# Mutations in an antibody Fv against an ATP synthase delta/epsilon subunit domain

The target is a protein containing the N-terminal domain of the ATP synthase F1 delta/epsilon subunit. The binding site consists mostly of strands, with adjoining loops, and mixes hydrophobic, polar and charged residues.

Target sequence: MHLEIVTPEASLVSGEVESVTVPGANGPFQMLNNHAAIVSTLVKGEVKFLGNPSIAEGYENKLSKDKDGKWVMEINSGTVQMADNKIIVLAD

Starting antibody Fv: VH: EVQLVESGGGVVQPGGSLRLSCVASGFTFRRSEINWVRQAPGKGLEWVAFVRFSEASKYYAESVRGRFTISRDDSKNTVFLQMDSLRPEDTAIYYCAKLSIFKFPDYSSIAFEHWGQGTLVTVSS VL: QSALTQPASVSGSPGQSITISCTGTSSDIERYPPLSWYRQHPGEAPKAIIFDVNKRLSGISNRFSGSKFGNTASLTISGLQAEDEADYYCAASSLLDGTLFGGGTKVTVL

Here is the predicted structure of the unmutated complex.
């Protein structure tokens, strides 16, 4: 599935991923291929994704890897939409 | 108050080009998604393109893909629509519209909360 | 490609209630859950009146209400007034794919 993570400063992440986990208002939830269409509010927490998408030059220090090899990005708030195996995260 | 002001409309021949501008004020422009929506004479609204936040996030309607290019200049609070290879069916009033995100505890919703007054493009055959 | 279907015109007398329907496929409505309504007076830009199916924008009279049943959204205007004479558009918006508009409904106040 295709992930795009966008902030006011840049499109930070763009590319193919196997999974995305986001900090929903009722706790973290994971999106995989063929997940139902949603638009959801994100709270302060971590966005995690598995794969090797493109990361914007000069922003690599905004991301880390966990012990499972997933990319991790902290956000303060945001919005996620999932449809047709495409995910966009608008992050603050 | 939010304001959006379109300019750059006019009369052109088929195959010609025009560049539209949308100048914004009254909100944090860098955090915005700006859309172009057009309306042919006596017809309904048709979404054309958007650009959001960073310029890398751009989308086009199939009817204009490859002919129109949307862009933004955050230093000028301006969105542009470069229209090339114009056709008579591109004749319309072109509006710029700001998409707002309405956040609730468990979900979000979106709508075009703010619109400009439009600029007329006429492509005469 | 799908479109949102609206009646071409609806008319009513002052003080009456009218309803404008907006019908899509299940994939249009399900894929684009945020539904909104726009009013356009002749010669003017569209103005948002309803978002998220049934929520009024700030400054919009409570005479305007929205609902959804299955694949059909509805805009109801109660206490019809001369100023309500306009074109009305439903829309399904997306952060991924842009916006799908209905064909529009001309409201005439008799």
């Amino acid at each position: 599935m295709h992930l795009e993570i966008v902030t006011p400063e840049a499109s930070l992440v763009s590319g193919e991923v196997e999974s995305v986990t986001v900090p929903g208002a009722n706790g973290p939830f994971q999106m995989l291929n063929n997940h139902a269409a949603i638009v959801s509010t994100l709270v302060k927490g971590e966005v995690k994704f598995l794969g090797n998408p493109s990361i914007a030059e000069g922003y690599e220090n905004k991301l880390s890897k966990d012990k499972d090899g997933k990319w991790v990005m902290e956000i303060n708030s945001g919005t996620v939409q999932m449809a047709d195996n495409k995910i966009i995260v608008l992050a603050d | 108050e939010v304001q959006l002001v379109e300019s750059g409309g006019g009369v052109v021949q088929p195959g010609g080009s025009l560049r539209l501008s949308c100048v914004a004020s009254g909100f944090t422009f860098r955090r915005s998604e700006i859309n172009w929506v057009r309306q042919a004479p006596g017809k309904g609204l048709e979404w054309v393109a958007f650009v959001r936040f960073s310029e890398a996030s751009k989308y086009y309607a199939e009817s204009v893909r490859g002919r129109f290019t949307i862009s933004r200049d955050d230093s000028k609070n301006t969105v542009f629509l470069q229209m090339d290879s114009l056709r008579p069916e591109d004749t319309a009033i072109y509006y710029c519209a700001k998409l707002s995100i309405f956040k609730f505890p468990d979900y979000s919703s979106i709508a075009f909360e703010h619109w400009g007054q439009g600029t007329l493009v006429t492509v005469s055959s | 490609q799908s479109a949102l279907t609206q009646p071409a015109s609806v008319s009513g007398s002052p003080g009456q209630s009218i309803t404008i329907s907006c019908t899509g496929t299940s994939s249009d409505i399900e894929r684009y859950p945020p539904l909104s309504w726009y009013r356009q007076h002749p010669g003017e830009a569209p103005k948002a009146i309803i978002f998220d199916v049934n929520k009024r924008l700030s400054g919009i009279s409570n005479r305007f209400s929205g609902s959804k049943f299955g694949n059909t959204a509805s805009l109801t205007i109660s206490g019809l007034q001369a100023e309500d004479e306009a074109d009305y558009y439903c829309a399904a918006s997306s952060l991924l794919d842009g916006t799908l508009f209905g064909g529009g409904t001309k409201v005439t106040v008799l």

Numbering is sequential along each chain and follows no antibody scheme. All structures and binding effects described here are computed predictions rather than measurements.

## 1. Heavy-chain Lys103 to Leu

Lys103, in CDR-H3, lightly contacts target Thr41, Gly78 and Thr79. With leucine, predicted affinity is lower than for the starting design, which is retained. The candidate cannot be placed reliably on the target, so a need for lysine's charge or reach is only a guess.

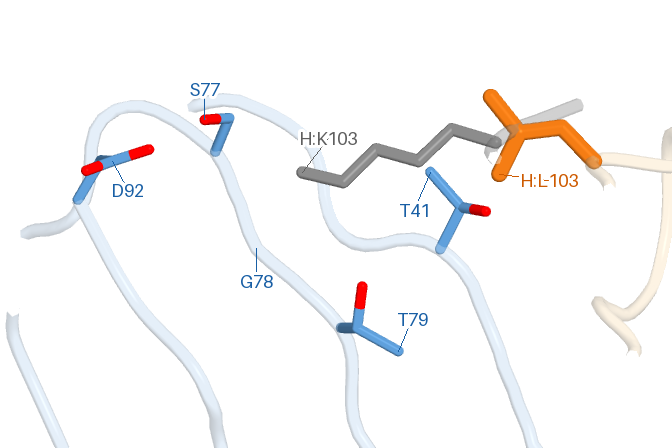
Heavy-chain Lys103 (old side chain, gray) to Leu (new, orange), with target Thr41, Gly78, Thr79 and Asp92 in blue. The close-ups each come from a single predicted structure, whose polar contacts are dashed; the text counts only contacts that most of the models share.

## 2. Heavy-chain Asp106 to Gly

Asp106, in CDR-H3, grazes target Ala25, Asn26 and Ser40. The mutation is expected to leave binding about as it is, and is not kept. The glycine backbone hydrogen-bonds to target Ser40, while heavy-chain Ser54 loses its packing against target Ala10. The carboxylate apparently contributes little.

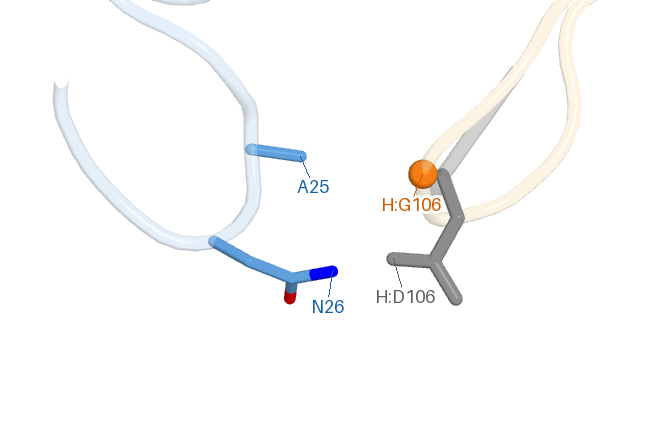
Heavy-chain Asp106 to Gly beside target Ala25 and Asn26.

## 3. Heavy-chain Phe53 to Trp and Pro105 to Lys

Phe53, in CDR-H2, rests against target Val6, Thr7 and Leu90, and Pro105, in CDR-H3, skims Ala25. Modelled binding holds steady, and neither mutation is adopted. Tryptophan trades target Val6 for Pro8 while lysine stays peripheral, suggesting an exchange of comparable contacts.

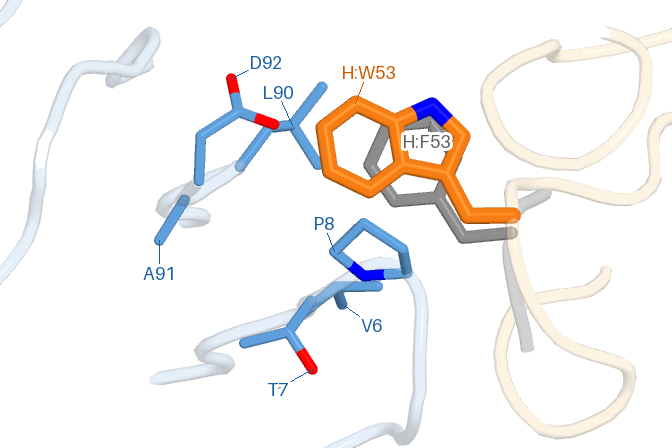
Heavy-chain Phe53 to Trp near target Val6, Thr7, Pro8 and Leu90.

## 4. Heavy-chain Asp106 to Gln and Ser108 to Glu; light-chain Leu96 to Trp and Asp97 to Lys

Asp106 is loosely engaged, and Ser108 hydrogen-bonds to target Thr41. In CDR-L3, Leu96 contacts target Gln81, Ala83, Lys86 and Ile88, and Asp97 approaches the like-charged Asp84. The combination seems to hurt predicted binding greatly and is discarded. No dependable pose emerges; four larger side chains may crowd the interface.

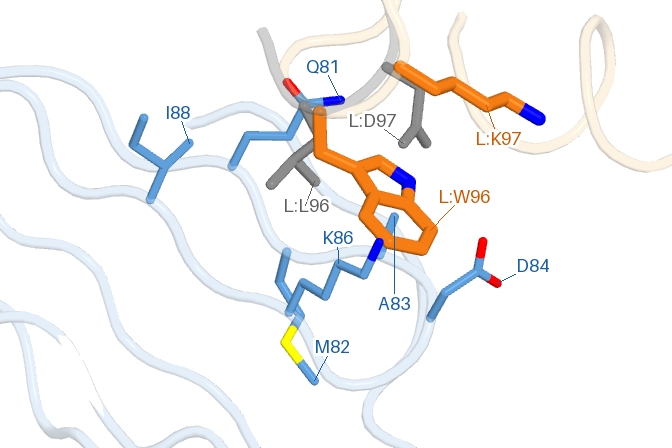
Light-chain Leu96 to Trp and Asp97 to Lys, overlaid on the earlier pose near target Gln81, Asp84, Lys86 and Ile88.

## 5. Light-chain Leu96 to Tyr

Leu96 covers target Gln81, Ala83, Lys86 and Ile88. Predicted affinity with tyrosine is similar to that of the best design so far, so leucine stays. Tyrosine still lies against target Lys86 and Ile88 and hydrogen-bonds to the backbones of Ala83 and Lys86, perhaps offsetting the packing it loses.

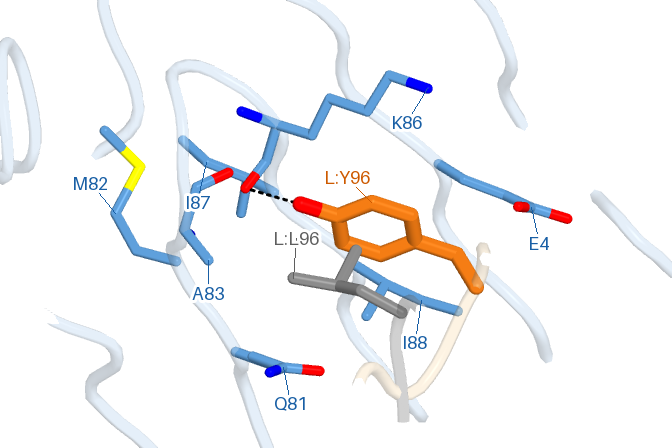
Light-chain Leu96 to Tyr among target Gln81, Ala83, Lys86 and Ile88.

## 6. Light-chain Glu30 to Gly

Glu30, in CDR-L1, only brushes target Ala37. Glycine is expected to leave binding essentially unchanged and is not adopted. It makes no persistent target contact, consistent with a peripheral position.

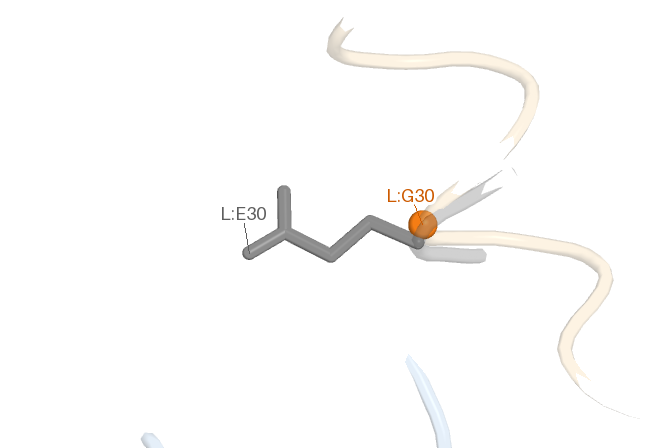
Light-chain Glu30 to Gly, with the old binder overlaid on the new pose and no target residue close enough to draw.

## 7. Heavy-chain Ser108 to Ala

Ser108, in CDR-H3, hydrogen-bonds to target Thr41. With alanine, modelled binding rises, and the candidate becomes the best design so far. The Thr41 bond disappears, and the alanine backbone pairs with that of target Val39. A small nonpolar side chain may suit this strand better than a hydroxyl, which must shed water on binding.

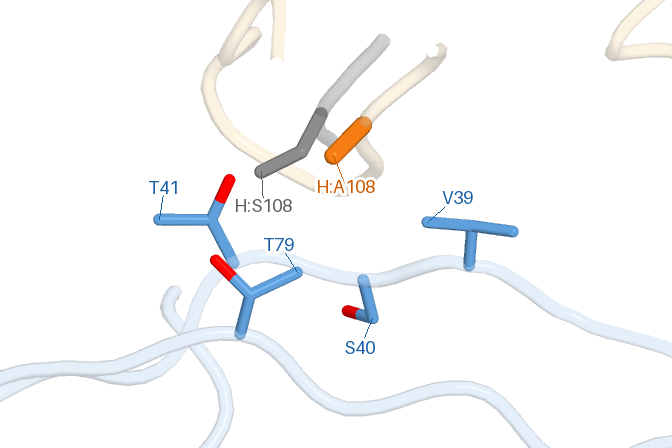
Heavy-chain Ser108 to Ala beside target Val39, Ser40, Thr41 and Thr79.

## 8. Heavy-chain Arg52 to Phe, Ser54 to Ile and Ala56 to Tyr; light-chain Leu95 to Arg

These CDR-H2 residues meet target Leu90, Ala10 and Ser11, respectively. Leu95, in CDR-L3, lies against target Gln81 and Leu90, its backbone hydrogen-bonded to Gln81. In the prediction, the set appears to damage binding severely and is dropped. No pose is trustworthy, but a charge placed beside target Leu90 is one plausible cost.

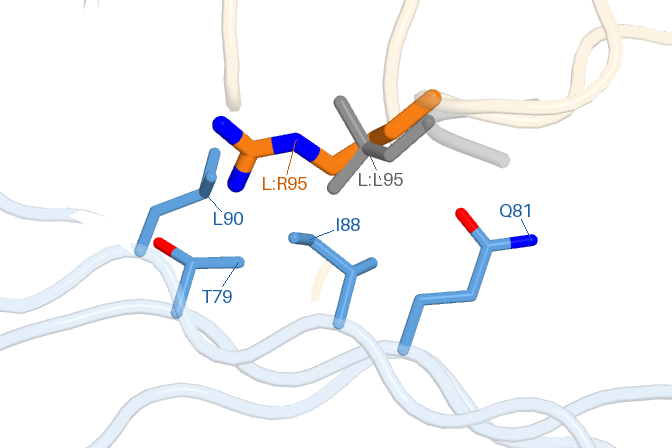
Light-chain Leu95 to Arg, overlaid on the earlier pose near target Thr79, Gln81, Ile88 and Leu90.

## 9. Heavy-chain Arg30 to Lys and Tyr59 to Arg; light-chain Ser94 to Asp and Leu95 to Val

Arg30 grazes target Pro8 and Glu9, and Tyr59 hydrogen-bonds to Glu4. Ser94 and Leu95 both hold target Gln81, with Leu95 also reaching Leu90. Predicted affinity is far lower than for the best design so far, which stands. The pose is uncertain; disturbed contacts around target Gln81 may contribute, but no mutation is isolated.

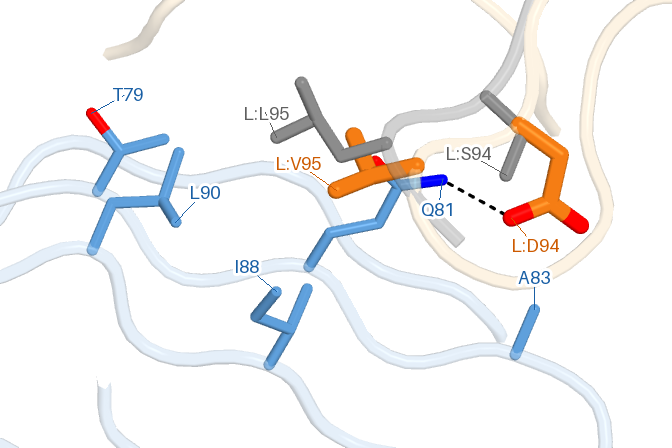
Light-chain Leu95 to Val and Ser94 to Asp near target Gln81, Ile88 and Leu90.

## 10. Heavy-chain Ala108 to Ser and Ala111 to Val

Ala108 pairs with the target Val39 backbone, whereas Ala111, also in CDR-H3, has no lasting target contact. The mutations are expected to weaken binding and are not kept. Serine preserves the pairing and regains the bond to target Thr41, so contacts do not explain the decline. Hydroxyl burial or valine's effect on loop shape could be responsible.

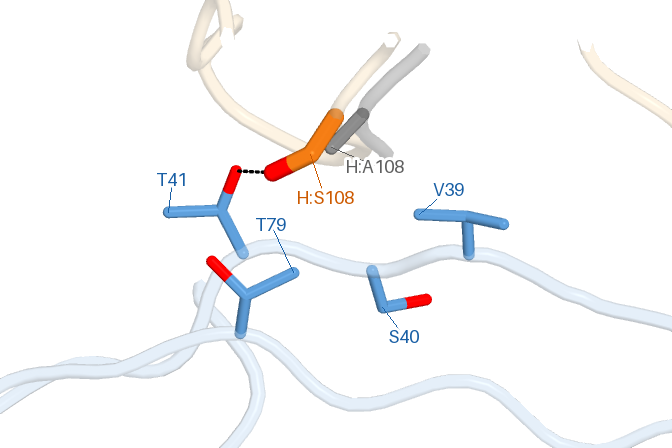
Heavy-chain Ala108 to Ser beside target Val39, Ser40 and Thr41.

## 11. Heavy-chain Tyr107 to Ser

Tyr107, in CDR-H3, hydrogen-bonds to target Thr41 through its backbone. With serine, computed binding rises, and the mutation is carried forward. The bond persists, while light-chain Arg31, Pro33 and Leu95 gain packing against target Asp84, Ala37 and Ile88, respectively, and light-chain Leu96 loses Gln81. Removing the ring may let the light chain settle more closely.

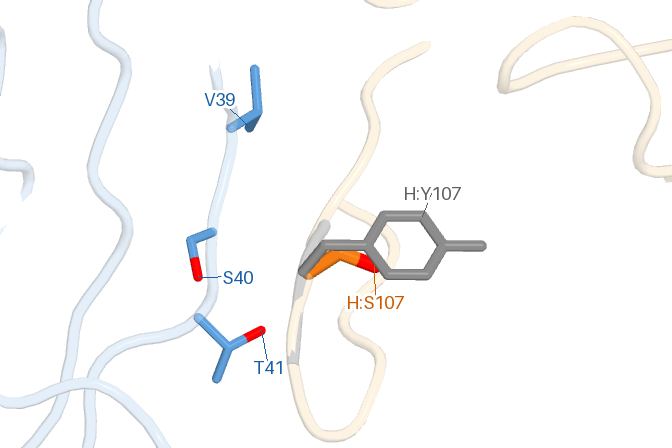
Heavy-chain Tyr107 to Ser along target Val39, Ser40 and Thr41.

## 12. Heavy-chain Arg52 to Trp and Ser57 to Gln

In CDR-H2, Arg52 leans on target Leu90 and Ser57 just reaches Val6. The pair seems to hurt modelled binding greatly and is rejected. Tryptophan still meets target Leu90 and glutamine packs against Val6, so the contacts leave the loss unexplained. A rigid ring may fit less well than flexible arginine.

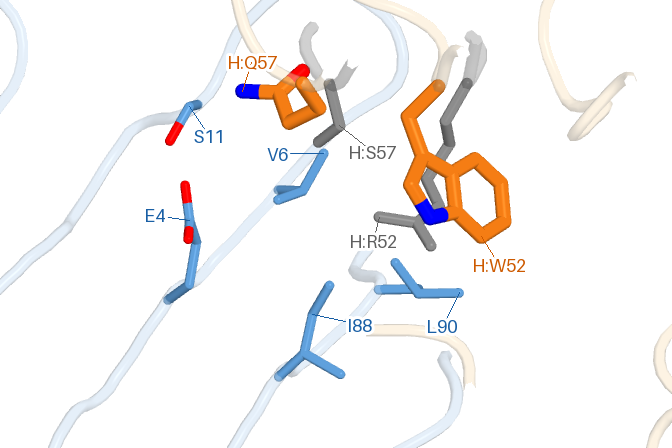
Heavy-chain Arg52 to Trp and Ser57 to Gln near target Glu4, Val6, Ile88 and Leu90.

## 13. Heavy-chain Phe53 to Tyr

Phe53 now spans target Val6, Thr7, Pro8 and Leu90. The candidate's predicted affinity is similar to that of the best design so far, which remains in place. Tyrosine covers the same residues while contacts elsewhere are both gained and lost. The aromatic ring probably matters more than the hydroxyl.

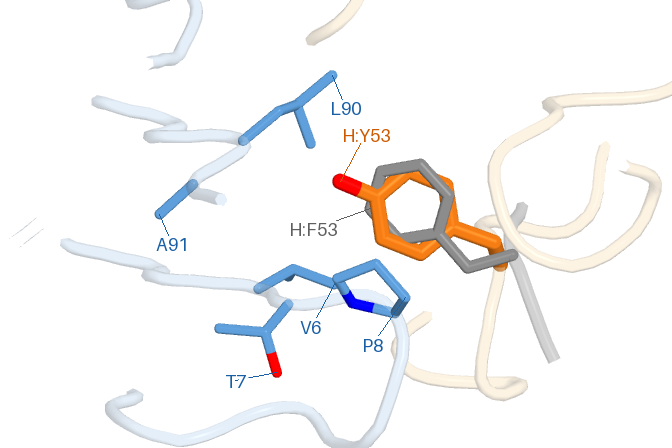
Heavy-chain Phe53 to Tyr near target Val6, Thr7, Pro8 and Leu90.

## 14. Light-chain Glu30 to Gly and Pro34 to Ala

In CDR-L1, Glu30 skims target Ala37 and Pro34 sits against Val39. Together the mutations are expected to improve binding greatly, and both are kept. Gly30 is marginally engaged and Ala34 has no stable target contact, but light-chain Pro33 gains packing against target Gln81 and Ala83. Light-chain Arg31 loses its salt bridge to target Asp84. Since Gly30 alone appears neutral in the earlier background of candidate 6, the gain may reflect a loop reshaped by Ala34 or by the pair.

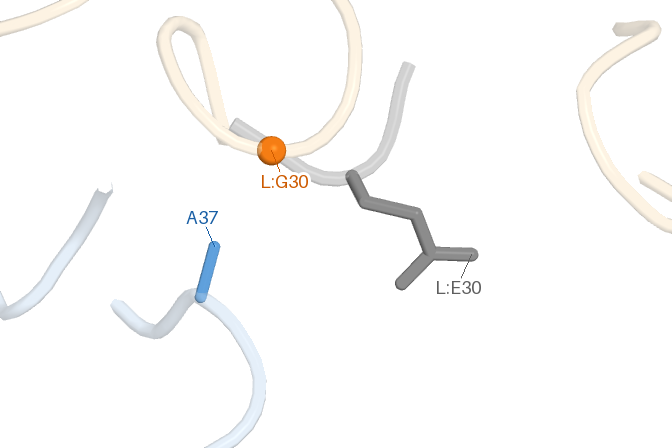
Light-chain Glu30 to Gly near target Ala37.

## 15. Heavy-chain Phe53 to Tyr, Ser57 to Arg and Asp106 to Pro; light-chain Ser93 to Thr

Phe53 covers target Val6 through Pro8 and Leu90, Ser57 brushes Val6, and the Asp106 backbone now bonds to target Ser40. Ser93 has no consistent target contact. Modelled binding rises, and all four mutations are carried forward.

Pro106 packs against target Asn26 and forms a backbone-to-backbone hydrogen bond with Thr41, while heavy-chain Ser107 gains a bond to the target Val39 backbone. Tyr53 loses target Leu90, and Arg57 and Thr93 make little or no contact. Proline may hold CDR-H3 in a shape suited to the strand, although this candidate does not isolate it.

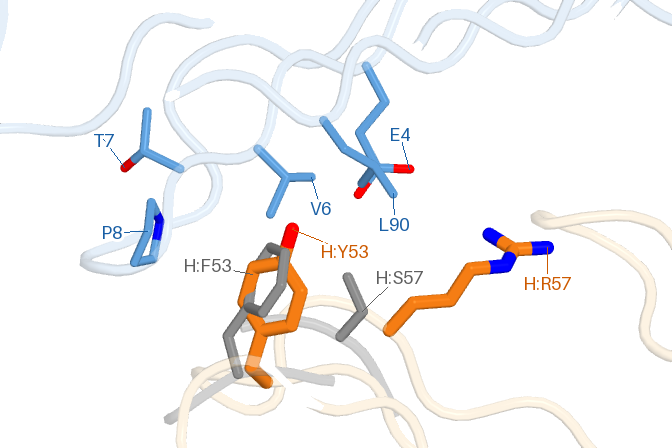
Heavy-chain Phe53 to Tyr and Ser57 to Arg near target Glu4, Val6, Pro8 and Leu90.

## 16. Heavy-chain Pro106 to Asp

Pro106 engages target Asn26 and the Thr41 backbone. Restoring aspartate seems to hurt predicted binding, so proline stays. Aspartate only grazes target Ala25, Asn26 and Ser40, and a new salt bridge from heavy-chain Lys103 to target Asp92 does not compensate. This single reversal supports a contribution from proline, probably through loop shape and backbone pairing.

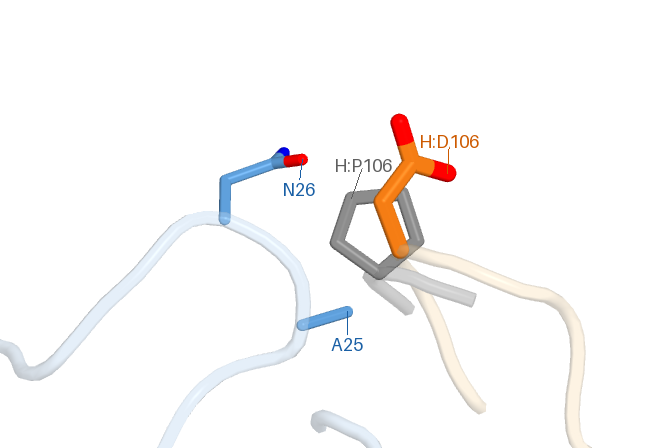
Heavy-chain Pro106 to Asp beside target Ala25 and Asn26.

## 17. Heavy-chain Glu33 to Asp and Phe104 to Met; light-chain Ser94 to Ala and Leu95 to Trp

Glu33 and Phe104 lightly touch target Leu90 and Thr41, respectively. Ser94 hydrogen-bonds to target Gln81, and Leu95 nestles among Gln81, Ile88 and Leu90. Predicted affinity is far lower than for the best design so far, and the candidate is discarded. Tryptophan contacts a broader surface, but Ala94 loses the Gln81 bond and CDR-H3 loses contacts with target Val39, Gly78 and Thr79. The bulky ring may displace that loop, though the individual effects cannot be separated.

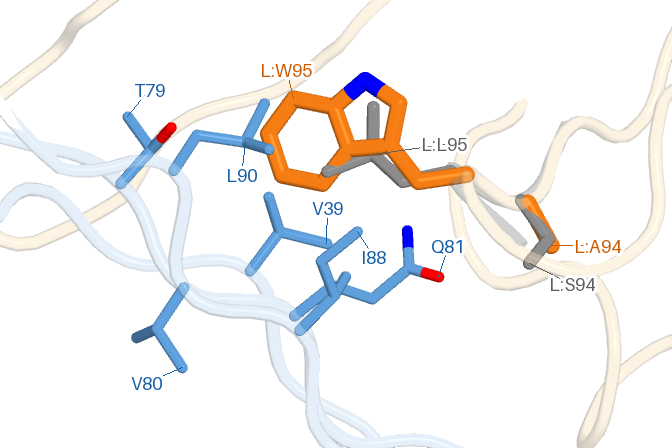
Light-chain Leu95 to Trp and Ser94 to Ala among target Val39, Thr79, Gln81, Ile88 and Leu90.

## 18. Light-chain Gly30 to Trp and Pro33 to Ser

Gly30 skirts target Ala37, Ala83 and Asp84, while Pro33 rests on Val39, Gln81 and Ala83. The mutations are expected to weaken binding and are not adopted. Tryptophan remains peripheral, and serine shifts to target Ala37 and Ile38 and bonds to Gln81, which loses its bond with light-chain Ser94. The new polar contact may not repay the loss of proline's packing and rigidity.

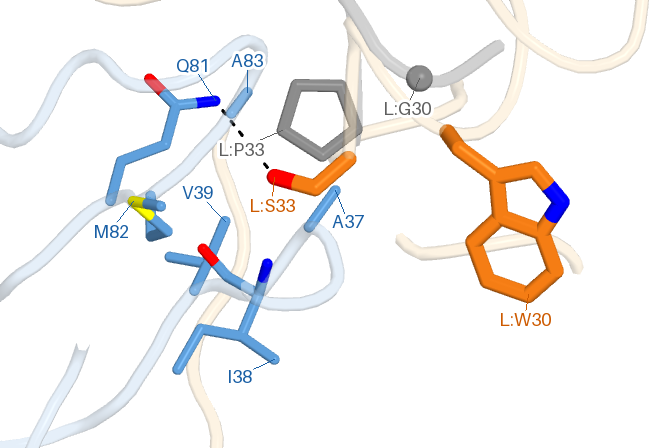
Light-chain Pro33 to Ser and Gly30 to Trp near target Ala37, Ile38, Val39, Gln81 and Ala83.

## The final design and what the predictions favor

Candidate 15 is the best overall, with predicted binding far stronger than at the start. It carries heavy-chain Tyr53, Arg57, Pro106, Ser107 and Ala108, and light-chain Gly30, Ala34 and Thr93.

Final sequence: VH: EVQLVESGGGVVQPGGSLRLSCVASGFTFRRSEINWVRQAPGKGLEWVAFVRYSEARKYYAESVRGRFTISRDDSKNTVFLQMDSLRPEDTAIYYCAKLSIFKFPPSASIAFEHWGQGTLVTVSS VL: QSALTQPASVSGSPGQSITISCTGTSSDIGRYPALSWYRQHPGEAPKAIIFDVNKRLSGISNRFSGSKFGNTASLTISGLQAEDEADYYCAATSLLDGTLFGGGTKVTVL

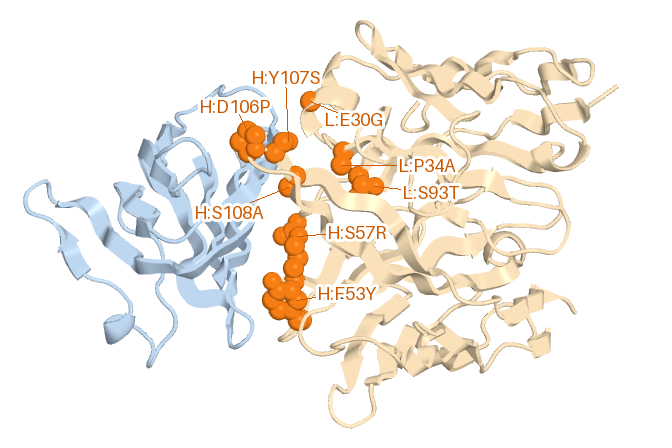
The final complex, with the target pale blue, the binder pale orange and side chains that differ from the start as orange spheres.

The predictions favor a CDR-H3 whose backbone pairs with target Val39 through Thr41, using proline at heavy-chain 106 and small residues, serine and alanine, at 107 and 108. Nearby, heavy-chain Lys103 bonds to the target Gly78 backbone and is preferred to leucine. Heavy-chain 53 covers the surface around target Thr7 and accepts each aromatic residue tried.

On the light chain, the favored arrangement surrounds target Gln81 with Pro33, a hydrogen-bonding Ser94 and Leu95, with Gly30 and Ala34 together apparently helping to position CDR-L1. Light-chain Leu95 and Leu96, along with heavy-chain Arg52, cover the hydrophobic patch at target Ile88 and Leu90.

Every large predicted loss involves replacing one of those three binder residues, always alongside other mutations, although light-chain Leu96 tolerates tyrosine alone. The predictions therefore argue against combining changes of size or charge over this patch, and favor close loop fit over simply adding bulk or hydrogen bonds.